User: The target is a bacterial HotDog ACOT-type domain-containing protein.

Target sequence: MKPQESEVVNTYIIQPPQTNAHGTAFGGQIMAWMDETAAIAALRFCKTLCVTVSVDRVQFTKPIKMGYILIMKARVNHTGKTSMEVGVRICSEDPITGFRQHSLTGYLTFVAVDANGKSTEVPAIEIDSADDKRRYDQAEKRRAVRLAERK

Starting minibinder: MYTLDDFEFELSAYPLEDGTTAFVIQARNPSNPRILPRILAYPAKKYDPEMYEIGKKIIVKVINELEK

Predicted complex (target, then binder):
Amino acid sequence: MKPQESEVVNTYIIQPPQTNAHGTAFGGQIMAWMDETAAIAALRFCKTLCVTVSVDRVQFTKPIKMGYILIMKARVNHTGKTSMEVGVRICSEDPITGFRQHSLTGYLTFVAVDANGKSTEVPAIEIDSADDKRRYDQAEKRRAVRLAERK
Amino acid sequence: MYTLDDFEFELSAYPLEDGTTAFVIQARNPSNPRILPRILAYPAKKYDPEMYEIGKKIIVKVINELEK
């Protein structure tokens, strides 16, 4: 399966309950939406149950204000035998001007499972473009670090 | 070991282009914020409360395996 076939775009509007006293979105809310968006991409790729097993460290360096549109694009970058790495690109948009700005990119690892929670194989990923190869190679490096830290 | 009672669950539904729905279960531990929320996604044509219960059990099983 090609990475583009797993692509998901979710759109959220930052509303008052999701902001702190300064009117900026809580990091935890953004993380929850990122995980949800990534889960749908993983599901579209493996077409079976899948579960989040890790989230790479994410730093929120740019505050996202109340009333802004949050656009999350997710797709599968890399597959192991039973695992998928999903990248999520997050942009904010000023709803008045339409100006978009990149906020962050996060990486999440999902495992395909059966109804008993046992790992199942995922479809083979098809790497065609140079951009697909770049994403795959970078994800392979991140996976190697994650595996080394578990030992 | 954690049990189902240690977590709060939310179910979200996202229609897909093929006529199925992505059901997304999020598990959060309100008493221990060090446990990161976990998500299980599964495809179905309609809501099935039995499948929701199975998904909750799988999430907790995975959390327990990761905390070993």

Structures and binding outcomes here are all computed predictions, with no assay behind them. What does Ser12→His do in the binder's first strand?

Advisor: Predicted binding is unchanged. Serine only grazes the target's Glu36, while histidine reaches far enough to rest against it and form a hydrogen bond. That brings no clear gain, so the starting design remains the running best.

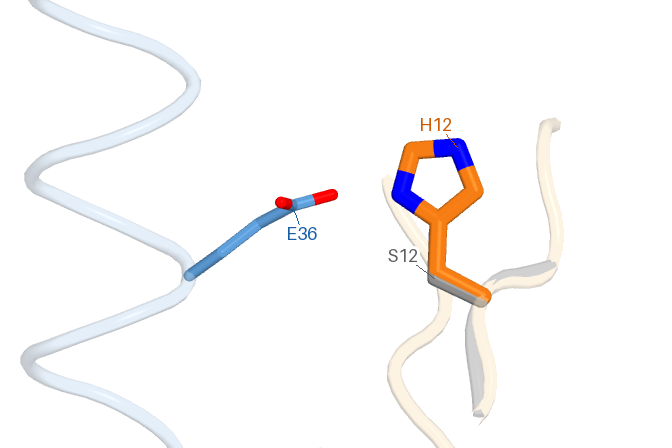
Ser12→His beside target Glu36, with the old side chain gray, the new one orange and target residues blue. Each close-up shows one of several predicted models, with close polar atoms joined by dashes; the text counts only contacts that most of the models share.

User: What about Ile58→Met + Lys61→Leu in the binder's helix?

Advisor: This mutant is far less likely to bind, by the model. Ile58 lies against the target's Ala115 and Gly117, whereas methionine contacts Leu49 and Ala115. Leucine cannot make Lys61's hydrogen bond to the target's Asn116 backbone and scarcely meets that loop. Either mutation, or both, could be responsible.

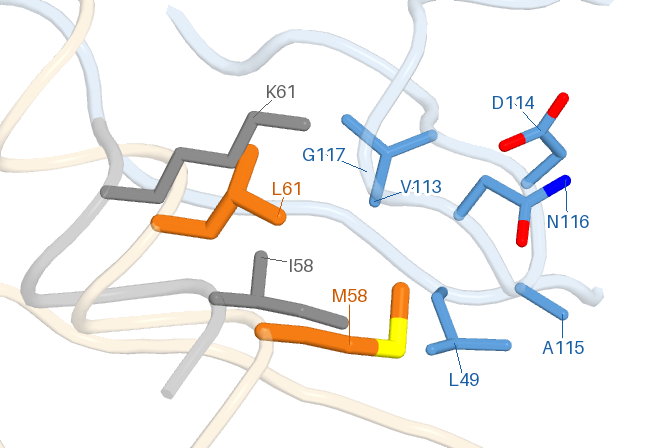
Ile58→Met + Lys61→Leu near target Leu49 and residues Val113 to Gly117.

User: And Ile39→Tyr, in the third strand?

Advisor: Predicted binding holds steady. Like isoleucine, tyrosine sits against the target's Asp35 and Glu36, and its backbone still pairs with Thr52. The ring seems to fit without adding anything.

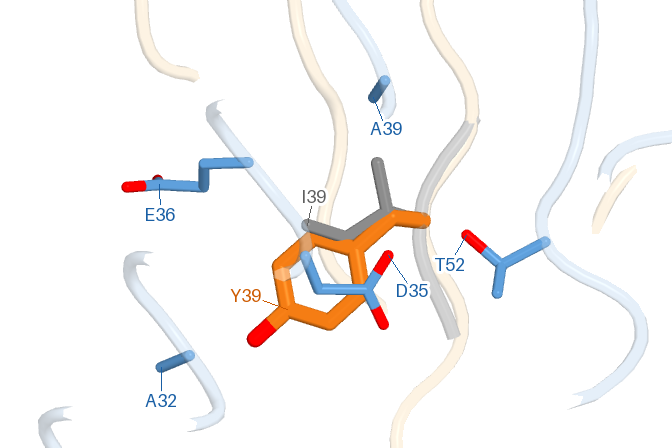
Ile39→Tyr among target Asp35, Glu36 and Thr52.

User: How does Leu66→Glu fare, near the end of the helix?

Advisor: It reduces predicted binding. Leucine covers the target's Val53, which glutamate hardly reaches, and the binder's Arg38 loses its hydrogen bond to the Val53 backbone. A charged side chain is probably a poor partner for this nonpolar spot.

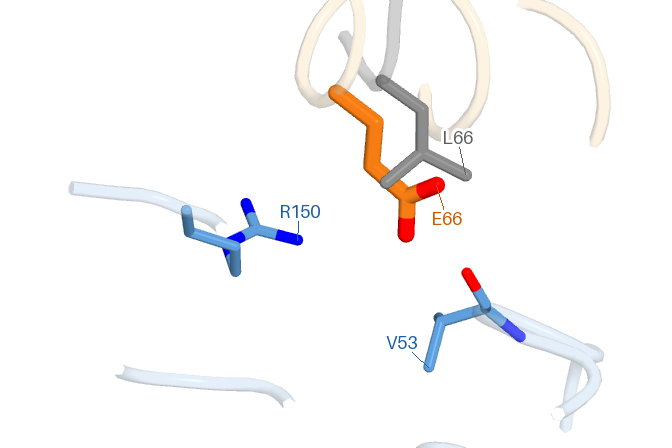
Leu66→Glu with target Val53 and Arg150.

User: What happens with Ile39→Lys + Val62→Met?

Advisor: The model makes this mutant less likely to bind. Lysine keeps isoleucine's contacts but forms no salt bridge with the target's Asp35 or Glu36. In the helix, methionine retains valine's contact with target Val51 and adds Val53. These contacts don't explain the drop, and neither mutation can be singled out.

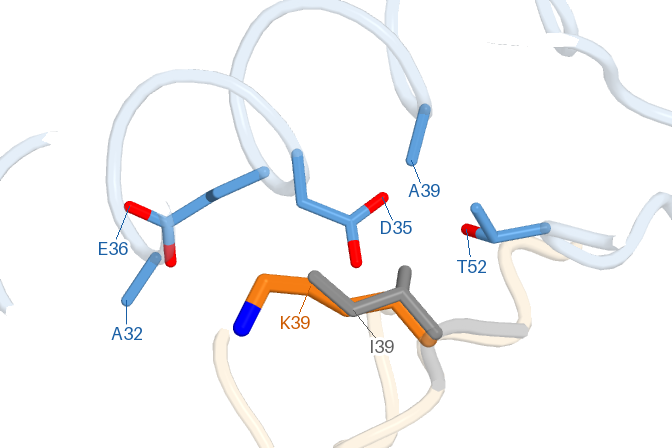
Ile39→Lys near target Asp35, Glu36 and Thr52.

User: What about Val24→Ile in the second strand?

Advisor: Predicted binding stays about the same. The larger side chain settles against the target's Glu36 and Ile40, which valine only brushes, but the binder's Ile39 loses contact with Glu36. The changes may offset each other.

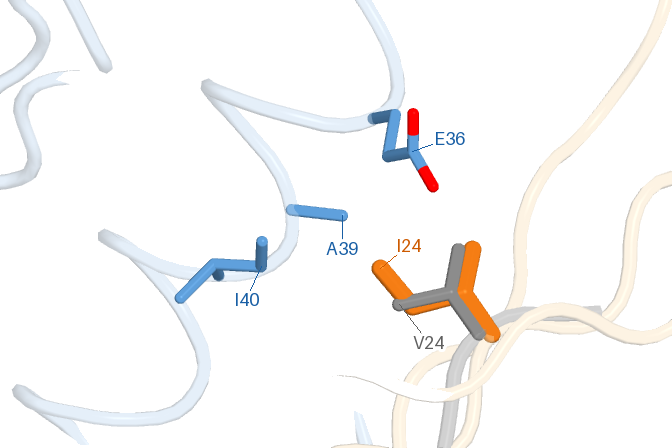
Val24→Ile beside target Glu36, Ala39 and Ile40.

User: And Ile39→Thr?

Advisor: Predicted binding is improved, and this becomes the running best. Threonine keeps the backbone pairing with target Thr52, trades contact with Glu36 for Ala39, and hydrogen-bonds to Asp35. It branches like isoleucine but carries a hydroxyl, which plausibly suits this acidic neighbor. The binder's Gln26 also gains contact with target Ala32, including a hydrogen bond to its backbone.

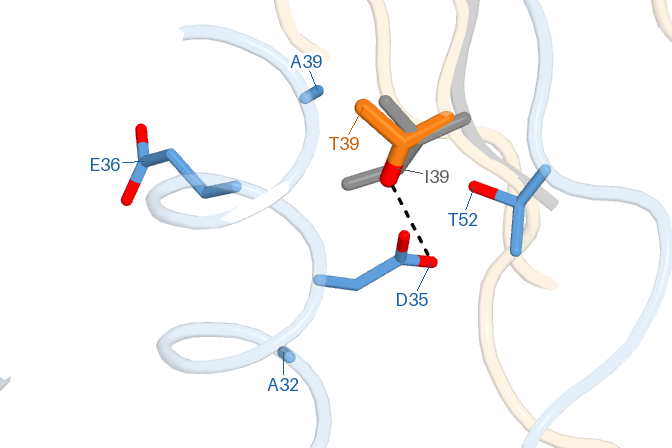
Ile39→Thr among target Asp35, Ala39 and Thr52.

User: What does Arg28→His do in the second strand?

Advisor: It leaves predicted binding unchanged. Arginine barely reaches the target's Ala32 and histidine has no lasting contact, so there seems little to lose.

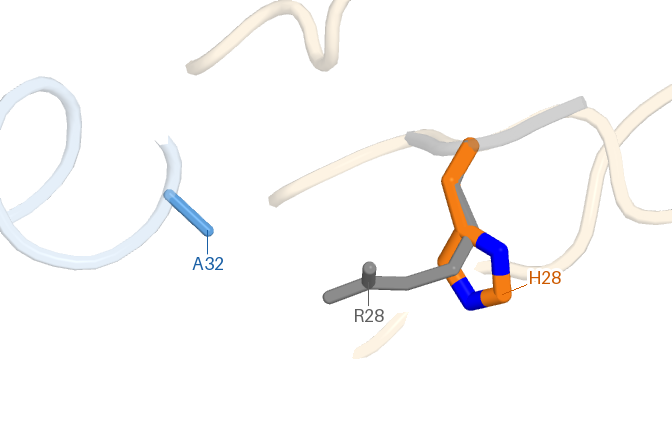
Arg28→His near target Ala32.

User: How about Leu16→Glu in the first strand?

Advisor: The mutant is about as likely to bind, by the model. Leucine leans on the target's Arg44, and glutamate forms a salt bridge with it instead. The charges match, but the cost of shedding water may cancel the benefit.

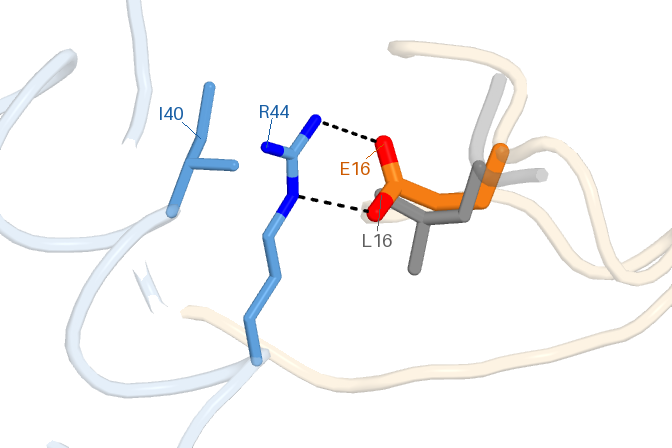
Leu16→Glu beside target Ile40 and Arg44.

User: And Gln26→Pro, in the second strand?

Advisor: There is no clear shift in predicted binding. Proline gives up glutamine's hydrogen bond and packing at target Ala32. The binder's Tyr14 and Thr39 stop packing against target Glu36 and Asp35, respectively, while its Arg38 gains a hydrogen bond to the Thr52 backbone. Glutamine's contacts appear dispensable.

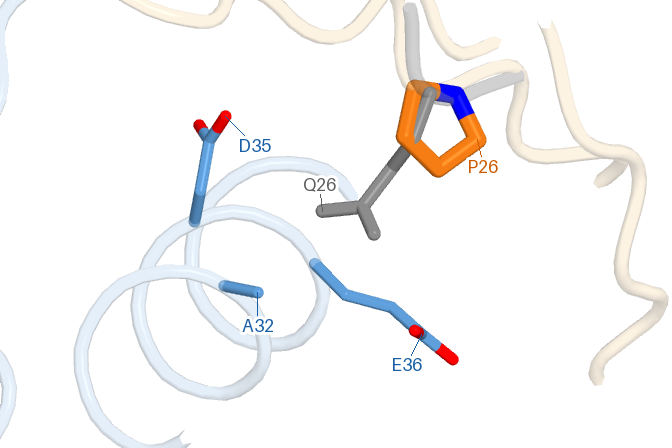
Gln26→Pro near target Ala32, Asp35 and Glu36.

User: What comes of Leu16→Ala + Ile58→Ala?

Advisor: Predicted binding is essentially unchanged. Ala16 loses leucine's contact with target Arg44, Ala58 only skims Ala115 and Gly117, and the binder's Lys61 loses its hydrogen bond to Asn116. Neither large side chain looks essential, and losing that bond alone is unlikely to explain the drop with Ile58→Met + Lys61→Leu.

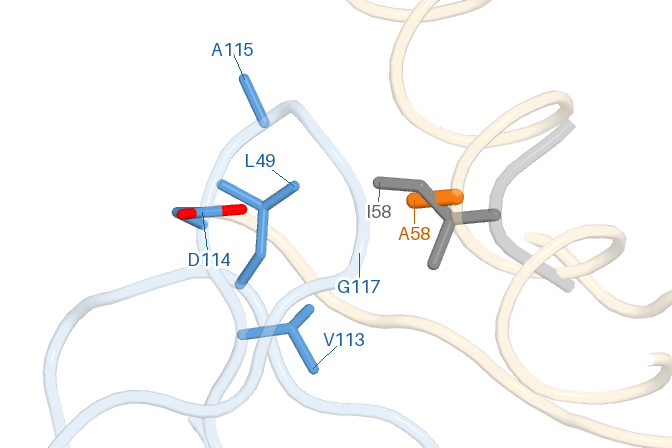
Ile58→Ala beside target Leu49, Ala115 and Gly117.

User: What about Leu36→Val, in a binder loop?

Advisor: By the model, binding is no more or less likely. Leucine's contact with target Val55 is marginal, and the shorter valine makes no steady contact.

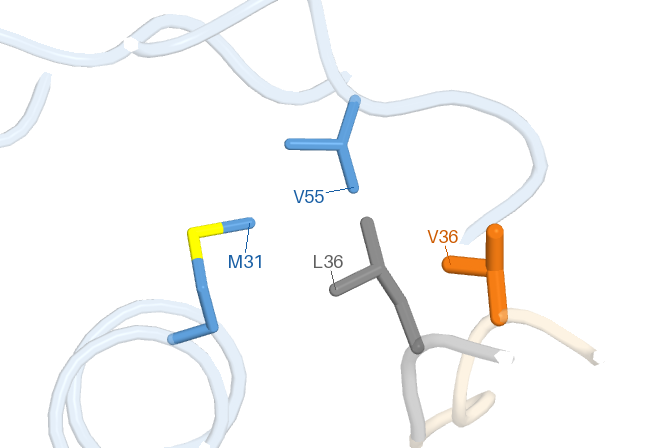
Leu36→Val near target Met31 and Val55.

User: And Gln26→Arg?

Advisor: This mutant is more likely to bind, by the model, and becomes the running best, with Thr39 retained. Arginine loses glutamine's hydrogen bond to target Ala32 but still lies against that residue, and reaches Asp35 to form a salt bridge. Since proline makes no difference here, the new charge pair is a likely cause. Elsewhere, binder Leu36 meets target Ser54 and Arg38 bonds to the Thr52 backbone, while Tyr14 stops packing against Glu36.

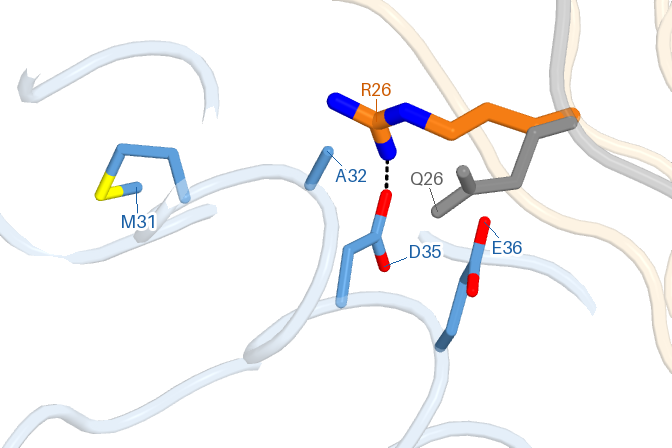
Gln26→Arg with target Ala32, Asp35 and Glu36.

User: How does Tyr42→Asp fare in the third strand?

Advisor: Predicted binding is reduced. Both side chains touch the target's Leu49, but a small, charged aspartate probably covers it less well than an aromatic ring. The binder's Thr39 gains contacts with target Asp35 and Glu36, evidently without making up the difference.

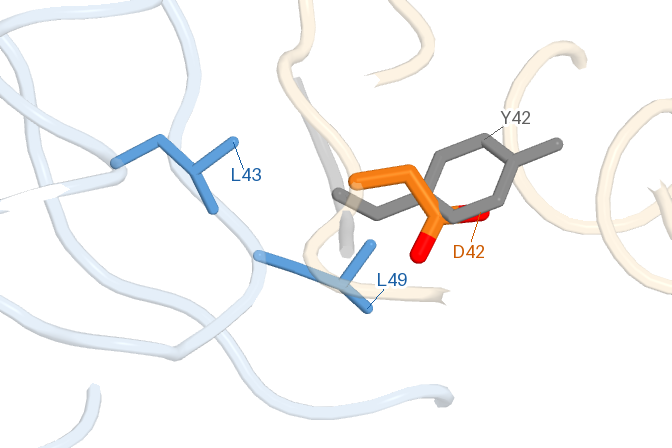
Tyr42→Asp beside target Leu43 and Leu49.

User: What does Thr39→Leu do?

Advisor: It lowers predicted binding. Leucine keeps the pairing with target Thr52 and rests against Asp35, Glu36 and Ala39, but cannot supply threonine's hydrogen bond to Asp35. The binder's Arg26 and Val24 also lose packing against Asp35 and Glu36, respectively. This supports the idea that the hydroxyl matters more than bulk.

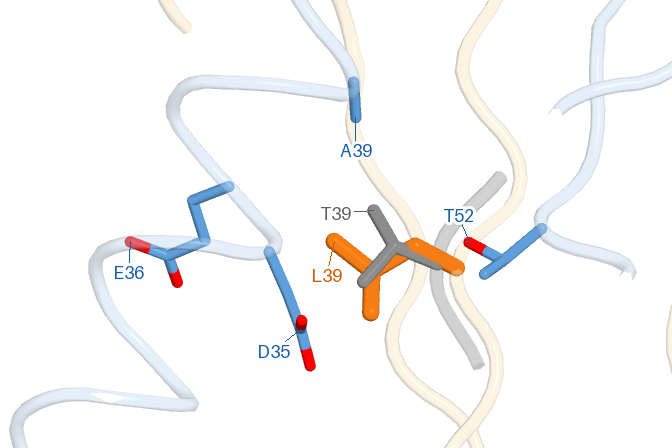
Thr39→Leu among target Asp35, Glu36, Ala39 and Thr52.

User: And Pro43→Gln + Ile58→Val?

Advisor: Predicted binding improves, making this the running best. At the end of the third strand, glutamine touches target Leu43 as proline does, and valine keeps isoleucine's contacts with Ala115 and Gly117. The binder's Tyr14 gains contact with target Asn10 and a hydrogen bond to Tyr12, and its Val24 meets Ile40. The binder may sit slightly differently, but the mutated residues' own contacts don't explain the gain, and neither can be credited alone.

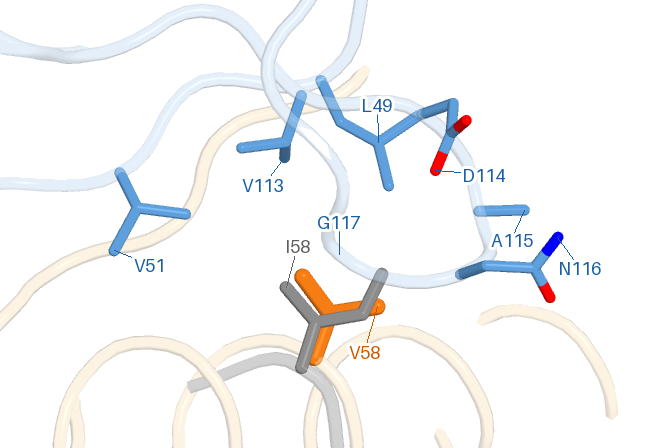
Ile58→Val near target Leu49, Ala115 and Gly117.

User: Which design is best overall?

Advisor: The one carrying Gln26→Arg + Ile39→Thr + Pro43→Gln + Ile58→Val. Its predicted binding is greatly improved over the start, and its modelled interface is confident.

Final sequence: MYTLDDFEFELSAYPLEDGTTAFVIRARNPSNPRILPRTLAYQAKKYDPEMYEIGKKVIVKVINELEK

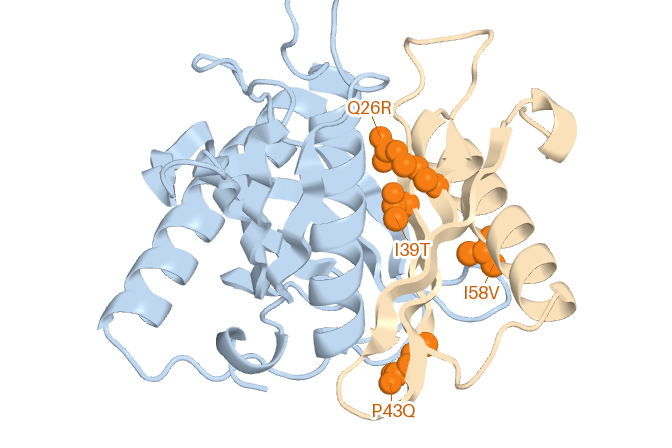
The final complex, with the target pale blue, the binder pale orange and side chains that differ from the start as orange spheres.

User: What does this target want from a binder?

Advisor: The predictions favor a strand that pairs with the target's own, binder residues 39 and 41 forming backbone hydrogen bonds with Thr52 and Cys50, and Arg38 bonding to the backbone alongside. They also favor polar partners for target Asp35: a small hydroxyl side chain at binder position 39 and a long, positive one at 26.

The target's Leu49, Val51 and Val53 appear to want nonpolar cover, supplied by binder Leu40, Tyr42, Met51, Val62 and Leu66. Binder Tyr14, Ala22 and Val24 cover target Ile40, with Tyr14 also bonding to Glu36 and Tyr12. Valine at 58 and glutamine at 43 are favored as a pair, while binder positions 12, 16, 28 and 36 tolerate the substitutions tried.

The predictions argue against acidic residues at binder positions 42 and 66, leucine in place of Thr39, and the combinations Lys39 with Met62 and, especially, Met58 with Leu61.